Nanobody mutations at a helical surface of a LuxR-type domain

The binder, a nanobody, covered a surface of helices and adjoining loops on an HTH luxR-type domain-containing protein from Flavobacteriales. All structures and effects on binding described here were computed, and none was tested in the laboratory.

Target sequence: MGLIKDKENVIKQKNLERDKLKQKLNVAFDEVISLAKENDASFLIRFQEVYPKVCEKLLEVNPKLVNTELSLCAMIWLNFSSKNIAQYTHVQPKTVQTKKYRLRKKLDLPEGTNLYVWIKNL

Starting binder sequence: QVQLQESGGGLVQAGGSLRLSCAAAGRNFSILAMGWFRQAPGKEREFVGTMFWSSGKTYYADSVKGRFIISRDNAKNTVYLQMNSLKPEDTAVYYCAAFAADYDRGVLDRYWGQGTQVTVSS

This is the structural model for those sequences.
Amino acid sequence: MGLIKDKENVIKQKNLERDKLKQKLNVAFDEVISLAKENDASFLIRFQEVYPKVCEKLLEVNPKLVNTELSLCAMIWLNFSSKNIAQYTHVQPKTVQTKKYRLRKKLDLPEGTNLYVWIKNL
Amino acid sequence: QVQLQESGGGLVQAGGSLRLSCAAAGRNFSILAMGWFRQAPGKEREFVGTMFWSSGKTYYADSVKGRFIISRDNAKNTVYLQMNSLKPEDTAVYYCAAFAADYDRGVLDRYWGQGTQVTVSS
Repeated sequence: MGLIKDKENVIKQKNLERDKLKQKLNVAFDEVISLAKENDASFLIRFQEVYPKVCEKLLEVNPKLVNTELSLCAMIWLNFSSKNIAQYTHVQPKTVQTKKYRLRKKLDLPEGTNLYVWIKNL
Repeated sequence: QVQLQESGGGLVQAGGSLRLSCAAAGRNFSILAMGWFRQAPGKEREFVGTMFWSSGKTYYADSVKGRFIISRDNAKNTVYLQMNSLKPEDTAVYYCAAFAADYDRGVLDRYWGQGTQVTVSS
């Protein structure tokens, strides 16, 4: 078996490992999305397990944040609109807008800061 | 459900040191962060510092930076607060706080201890 064959086997193994990791992340992402859409109580736990740094960085910014505020941040991080969030959590879109306004204040965001961009860049 | 037990409070002269500890107990839980808040008479409860459990990173309020050190014992699910160069304004009830997942309940939430009094005399 030549040196070229050995390198081909290493490349194949690395590609298989990469593909397996991508599939695992896709399944985990789909689960998190499904829990959010179902308004499931375990949404935040699963979000934290899949994306552990997001909640950590949010609590670094404001250690007084509570679980409902972190859940809203998680849904914003997943790029759910106010309409989606309102639908999934069974409230009016105006209620979601009010919660986003209060969240901006708790995060001490400068005026004009895009909440979605800011949360995504955590 | 996760329960927190603080210890180590007491009376100490200004310039002295004191060490608080807090142990987490319960069934089927994991810790995201453990740390400390304090409440002086007539004041709101304020953040002191926290440690994120996976990374070991610590964050402190400006008023205690350089004087207070958070450490942990992972095997005992215990966080410590080493308080050095104590000042009369550090007088407060100190509360342990943990942000933790309770897998039996399916909830990620903040839990509080009962508080331990720290009094710094001039």

Residues are numbered sequentially along each chain, not by an antibody scheme, and belong to the binder unless assigned to the target. At the start, the CDR2 loop lay against target Glu56, Leu59 and Glu60, while the framework met target Pro63 and Lys64. CDR1 touched target Gln48, and CDR3 stretched from the target helix bearing Ile45 to target Asn67 and Leu70. Each mutant was made from and compared with the reference, the best design up to that point.

With p.Gly106Leu, p.Asp109Glu and p.Arg110Tyr in CDR3, the binder was predicted to hold the target less firmly. Arg110 had hydrogen-bonded to the backbone of target Pro63 and Leu65, and tyrosine kept only the former bond. Leu106 rested against target Ala41, but the longer Glu109 nearly lost touch with target Asn67. Ser54 also lost its hydrogen bond to target Glu56, so several changes could have contributed.

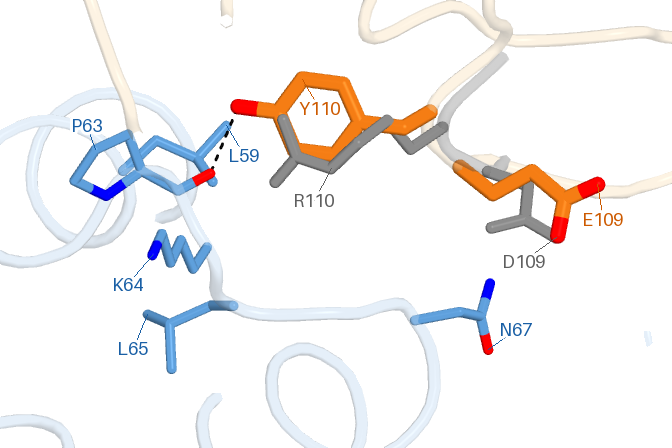
Mutations p.Arg110Tyr and p.Asp109Glu near target Pro63, Leu65 and Asn67, with old side chains gray, new ones orange and target residues blue. Only one of the repeated predictions is pictured each time, with dashes for its possible hydrogen bonds; a bond that most other predictions lack is treated as absent in the text.

Predicted affinity fell sharply following p.Phe52Asn and p.Arg110Trp. Phe52 in CDR2 had covered target Glu56, Leu59 and Glu60, and Arg110 had bonded to the target loop. The mutant could not be placed reliably, leaving its contacts unknown. A small polar amide may have replaced the ring poorly, or tryptophan may have crowded the loop.

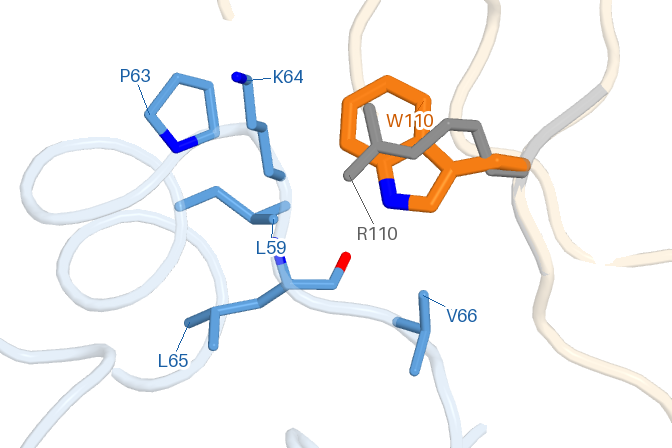
Mutation p.Arg110Trp, overlaid on the reference pose, near target Pro63, Lys64 and Leu65.

Modelled binding after p.Phe52Leu, p.Gly106Leu and p.Asp109Glu appeared essentially unchanged. Leu52 retained contact with target Leu59 and Glu60 but not Glu56, suggesting that a smaller hydrophobic side chain could do much of the ring's work. Leu106 and Glu109 only grazed the target. The starting design remained the reference.

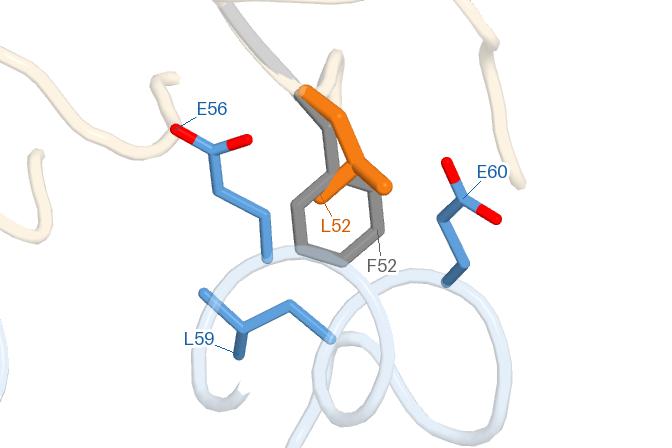
Mutation p.Phe52Leu beside target Glu56, Leu59 and Glu60, with the old binder overlaid on the new pose.

The computed binding outlook for p.Ala33Leu, p.Phe52Leu and p.Gly106Leu was positive, and this mutant became the reference. Ala33 in CDR1 had made no lasting contact, whereas leucine reached target Leu59 and Pro63, nonpolar partners suited to its branched side chain. Leu52 kept only target Glu60, and Leu106 stayed peripheral. Thr50 and Tyr59 gained contact with target Pro63 as Phe37 left that loop. Comparison with the preceding mutant pointed to Leu33 as the likely source of the gain, although the two also differed at position 109.

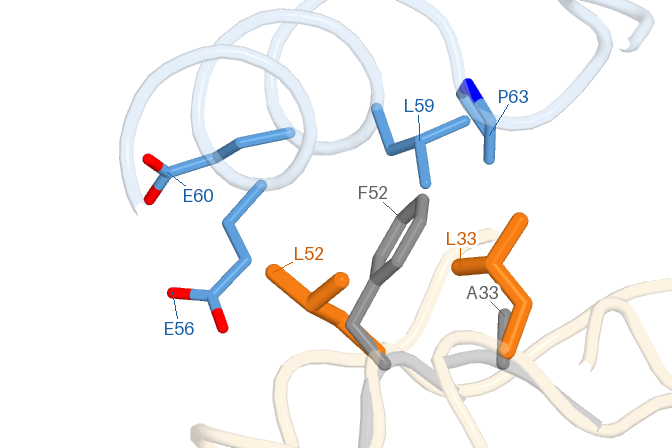
Mutations p.Phe52Leu and p.Ala33Leu near target Leu59, Glu60 and Pro63, with the old binder overlaid on the new pose.

With p.Leu33His, p.Leu52Val and p.Asp109Arg, the binder was expected to hold the target far less firmly. In the reference, Leu33 lay on the nonpolar patch, Leu52 met target Glu60, and Asp109 hydrogen-bonded to target Asn67. No dependable pose emerged, but a polar ring, a shorter side chain and a reversed charge could have disturbed these respective contacts.

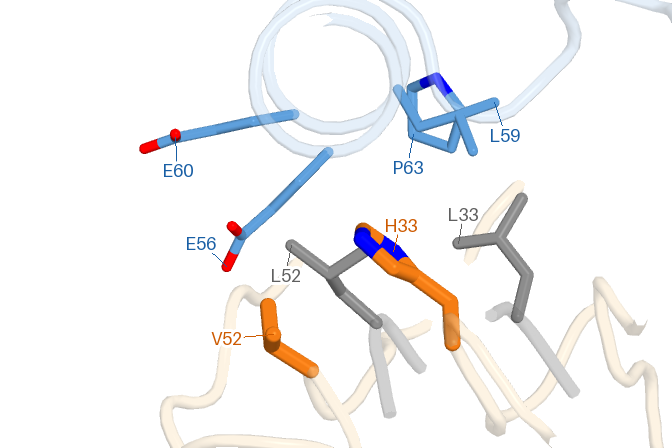
Mutations p.Leu33His and p.Leu52Val with target Glu56, Leu59, Glu60 and Pro63.

Computed affinity dropped steeply following p.Tyr103Leu and p.Leu108Tyr. Both CDR3 positions had faced the same helix, Tyr103 against target Ile45 and Glu49, and Leu108 against target Leu44, Ile45 and Gln48. The mutant's placement was uncertain. Tyrosine may have been too bulky for the site of Leu108, though neither mutation was examined alone.

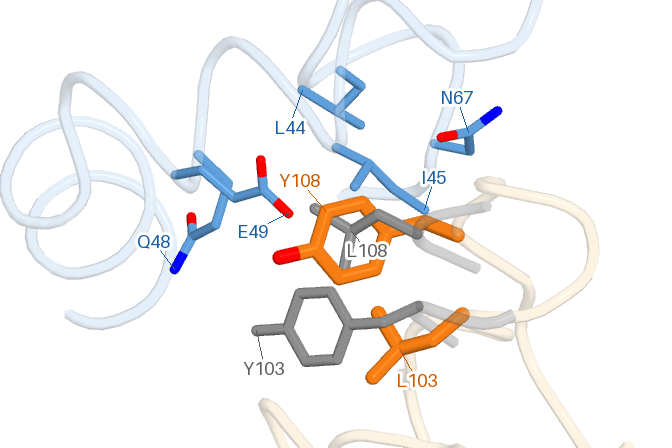
Mutations p.Leu108Tyr and p.Tyr103Leu with target Leu44, Ile45, Gln48 and Glu49.

Predicted binding after p.Leu32Phe and p.Tyr59Phe appeared reduced. Phe59 preserved the ring contacts with target Glu60 and Pro63 but lacked the hydroxyl through which tyrosine had bonded to the backbone of target Glu60. In CDR1, residue 32 switched from target Leu59 to Gln48. Either the missing bond or the lost hydrophobic partner could have explained the decline.

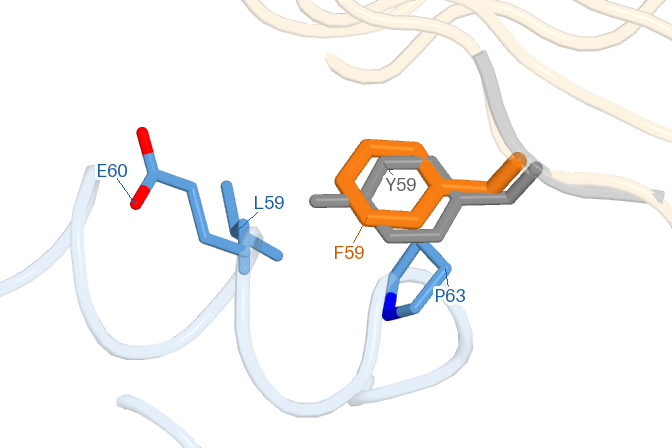
Mutation p.Tyr59Phe beside target Leu59, Glu60 and Pro63.

For p.Leu52Val, p.Tyr59Phe and p.Tyr103His, the modelled binding outlook was negative. Val52 contacted target Glu56 as well as Glu60, and His103 gave up target Ile45 while forming a hydrogen bond to target Glu49. Phe59 again lacked the backbone bond and here also lost target Pro63. The added contacts apparently did not make up for the losses.

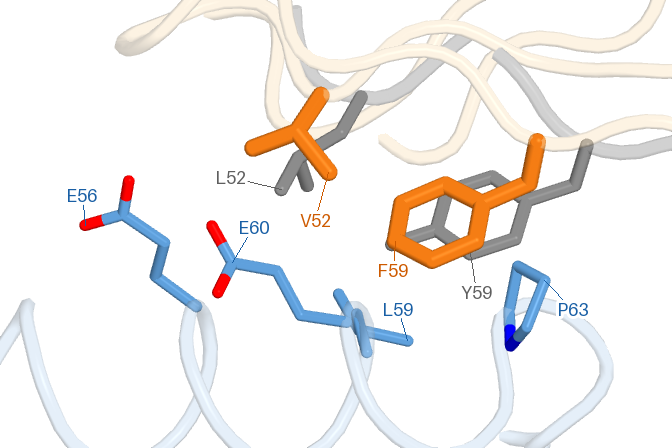
Mutations p.Tyr59Phe and p.Leu52Val near target Glu56, Glu60 and Pro63.

With p.Leu33Phe and p.Arg110Glu, the predicted hold on the target was much weaker. Arg110 had donated a hydrogen bond to the backbone of target Leu65, which a glutamate carboxylate cannot do. Phenylalanine may also have fitted poorly where Leu33 met target Leu59 and Pro63. Without a trustworthy pose, both explanations remained conjectural.

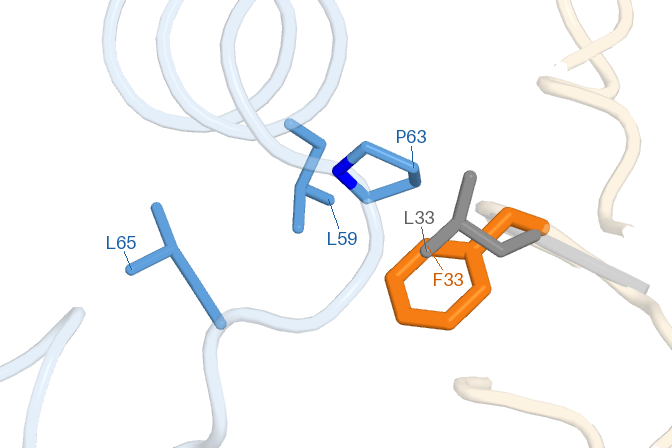
Mutation p.Leu33Phe, overlaid on the reference pose, near target Leu59, Pro63 and Leu65.

Expected affinity decreased greatly following p.Leu33Lys, p.Leu52Asn and p.Phe99Met. Phe99 in CDR3 had spanned target Leu59, Asn67 and Leu70, sharing the first of these with Leu33, while Leu52 lay against target Glu60. No reliable arrangement was found for the mutant. Introducing a charge, an amide and a flexible chain together probably undermined this hydrophobic cluster.

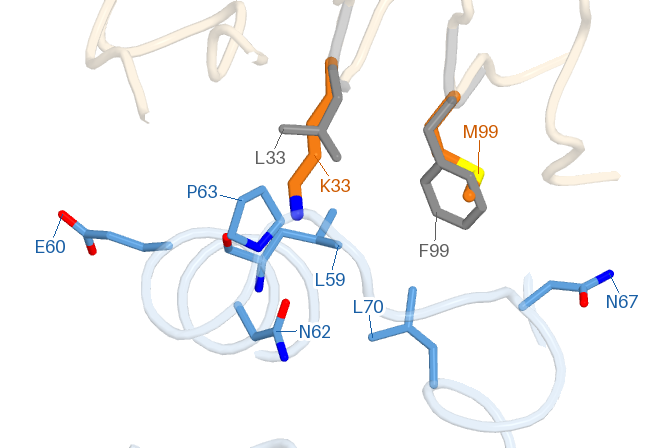
Mutations p.Phe99Met and p.Leu33Lys, overlaid on the reference pose, near target Leu59, Pro63, Asn67 and Leu70.

Computed binding after p.Ser30Arg, p.Leu52Phe and p.Leu106Ser appeared weaker. Arg30, at a previously unengaged position, only brushed target Gln48, and Ser106 was as marginal as the leucine it replaced. The restored Phe52 regained target Glu56 and Leu59, but Leu32 lost target Leu59, and Leu33 and Thr50 lost target Pro63. The larger ring may have competed with its neighbors for this surface.

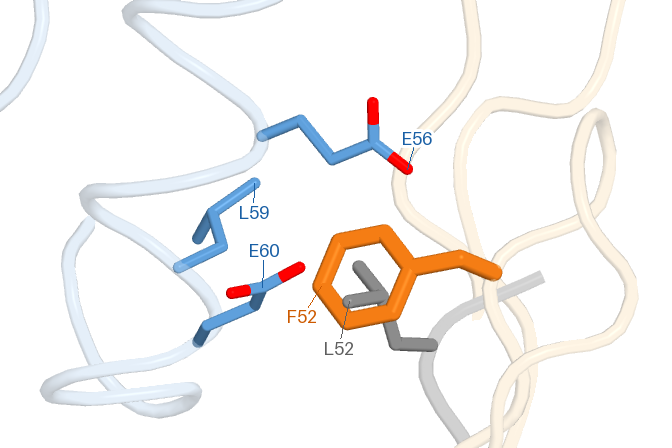
Mutation p.Leu52Phe beside target Glu56, Leu59 and Glu60.

The predicted binding outlook for p.Tyr103Ser and p.Arg110Tyr was positive, and both mutations were carried into a new reference. Ser103 only skimmed target Ile45 and Glu49, where tyrosine had rested. Tyr110 lost the arginine's bond to the backbone of target Leu65 and lay loosely by the loop. These diminished contacts did not explain the gain. The same tyrosine had earlier been part of an unfavorable combination, a warning against judging one mutation by the fate of its group.

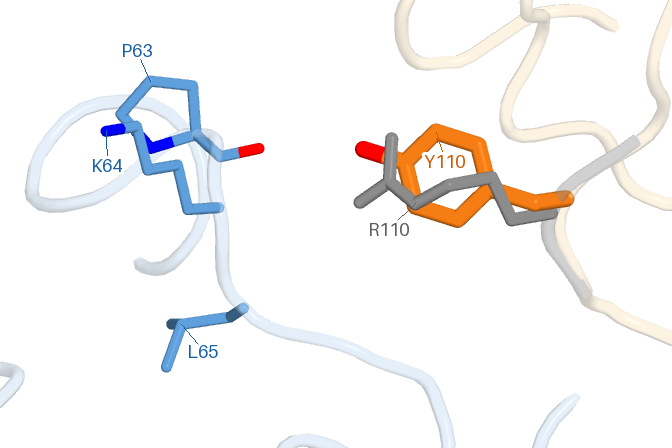
Mutation p.Arg110Tyr beside target Pro63, Lys64 and Leu65.

With p.Ser54Gly and p.Tyr59Asp in CDR2, the binder was modelled as holding the target far less firmly. Ser54 had made only glancing contact with target Glu56, whereas Tyr59 had engaged target Glu60 and Pro63. The mutant could not be positioned with confidence. Aspartate removed both ring and hydroxyl and may have been repelled by target Glu60, while glycine may have loosened the loop.

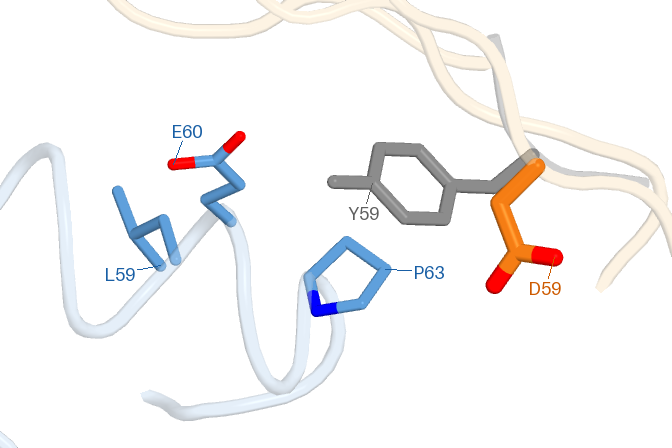
Mutation p.Tyr59Asp, overlaid on the reference pose, near target Leu59, Glu60 and Pro63.

Predicted affinity fell far below that of the reference following p.Leu32Asn and p.Tyr59Ile. The polar Asn32 left target Leu59 and scarcely reached target Gln48. Ile59 still touched target Glu60 but lost the backbone bond and target Pro63. The binder also shifted, and Phe99 and Asp109 lost their interactions with target Asn67, suggesting that the disruption spread to CDR3.

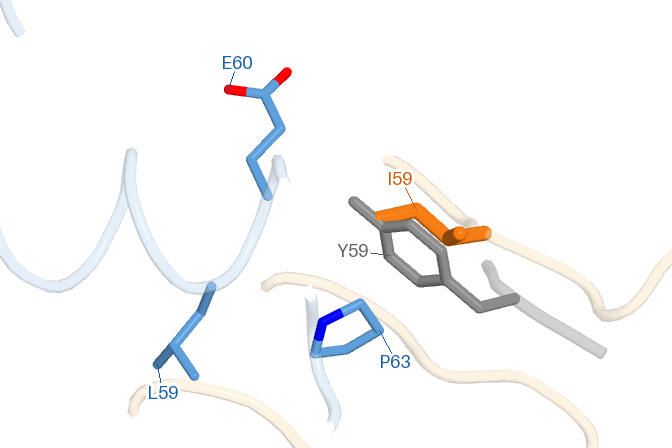
Mutation p.Tyr59Ile with target Leu59, Glu60 and Pro63.

Modelled binding after p.Tyr59Leu and p.Leu106Phe appeared greatly reduced. Residue 59 kept target Pro63 but lost both its contact and its hydrogen bond with target Glu60. Phe106 met target Ser42, as Leu106 did in the current reference. Lys57 gained a salt bridge to target Glu60, which was evidently too little compensation, and Phe99 and Asp109 again lost their hold on target Asn67.

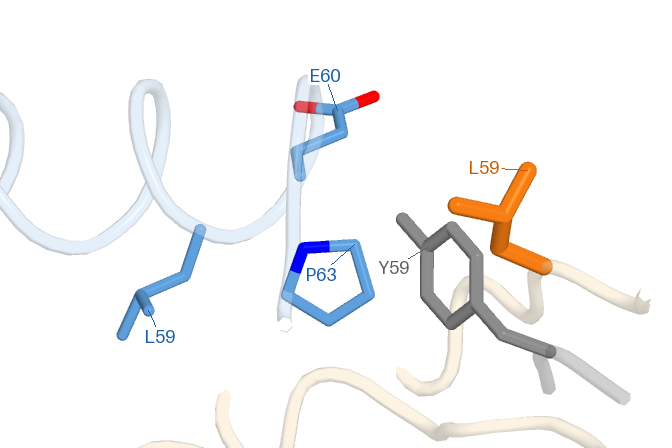
Mutation p.Tyr59Leu near target Leu59, Glu60 and Pro63.

For p.Tyr59Asn and p.Asp102Glu, the computed binding outlook was strongly negative. Asn59 touched target Pro63 but no longer engaged target Glu60, which Lys57 now contacted, and Phe99 lost target Asn67. Residue 102 stayed at the fringe of target Ile45. Position 59 was therefore the likelier cause, with asparagine perhaps too short to reproduce the tyrosine's hydrogen bond.

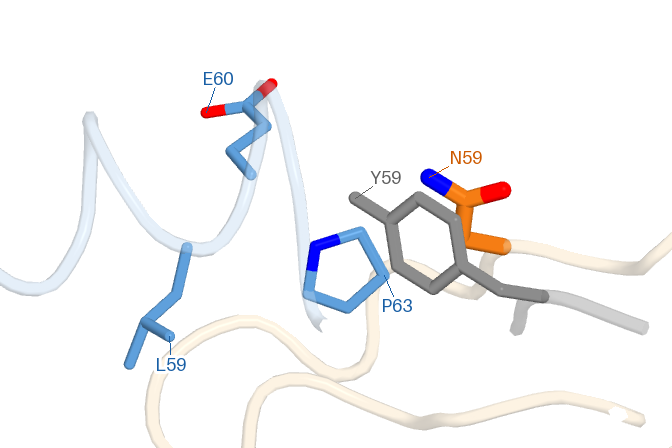
Mutation p.Tyr59Asn beside target Leu59, Glu60 and Pro63.

With p.Leu33Phe and p.Leu106Lys, the binder was predicted to grip the target much more weakly. Phe33 kept target Leu59 but exchanged target Pro63 for Glu56. Around it, Leu32, Thr50 and Leu52 lost their respective contacts with target Leu59, Pro63 and Glu60. Lys106 still met target Ser42, so crowding by the ring seemed the more probable cause, although a cost from the added charge could not be excluded.

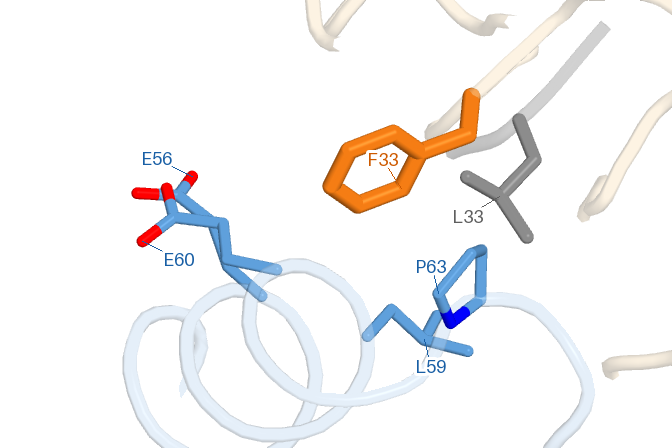
Mutation p.Leu33Phe with target Glu56, Leu59, Glu60 and Pro63.

Computed affinity declined sharply following p.Leu52Arg, p.Ser54Lys and p.Lys57Arg. Leu52 had rested on target Glu60, while Ser54 and Lys57 had lightly touched target Glu56 and Glu60, respectively. Despite the complementary charges, no convincing pose was obtained. Long cationic side chains clustered in CDR2 may have crowded and repelled one another while sacrificing the leucine's contact.

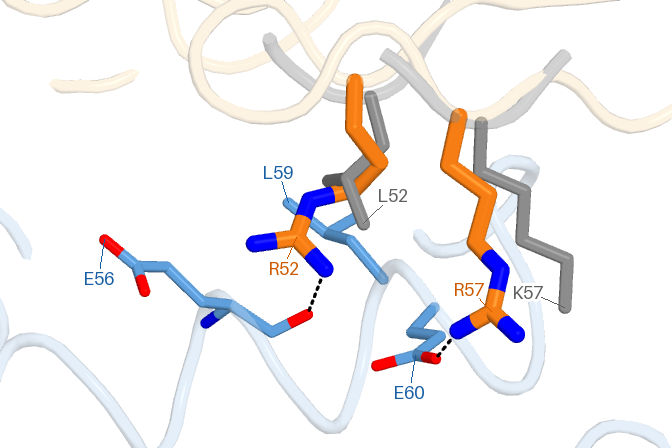
Mutations p.Leu52Arg and p.Lys57Arg near target Glu56, Leu59 and Glu60.

The best design overall combined p.Ala33Leu, p.Phe52Leu, p.Tyr103Ser, p.Gly106Leu and p.Arg110Tyr. It was predicted to bind far better than the starting nanobody, and its interface was modelled with confidence.

Final binder sequence: QVQLQESGGGLVQAGGSLRLSCAAAGRNFSILLMGWFRQAPGKEREFVGTMLWSSGKTYYADSVKGRFIISRDNAKNTVYLQMNSLKPEDTAVYYCAAFAADSDRLVLDYYWGQGTQVTVSS

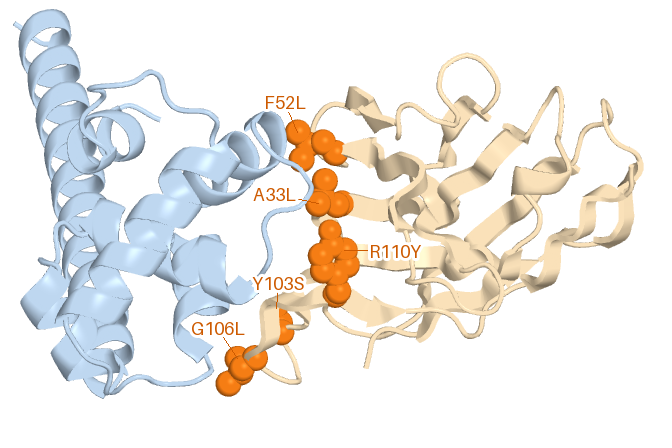
The whole final complex, with the target pale blue, the binder pale orange and side chains that differ from the start shown as orange spheres.

Taken together, the predictions favored medium-sized hydrophobic side chains around target Leu59, Glu60 and Pro63, supplied by leucines at binder positions 32, 33 and 52. They also favored tyrosine at position 59, with its ring against target Glu60 and Pro63 and its hydroxyl bonded to the target backbone. Every mutant that replaced it fared worse, those with phenylalanine less severely, though all carried other mutations. In CDR3, the preferred interface kept the aromatic Phe99 on target Leu59, Asn67 and Leu70, the aliphatic Leu108 on target Leu44, Ile45 and Gln48, and the short, polar Asp109 bonded to target Asn67. Ser103 and Tyr110 were favored as a pair, for reasons the contacts left unclear. On the evidence of these combined mutations, the predictions argued against aromatic or polar residues at 33, polar residues at 52, added bulk at 108, clustered positive charge in CDR2 and, most consistently, the loss of Tyr59.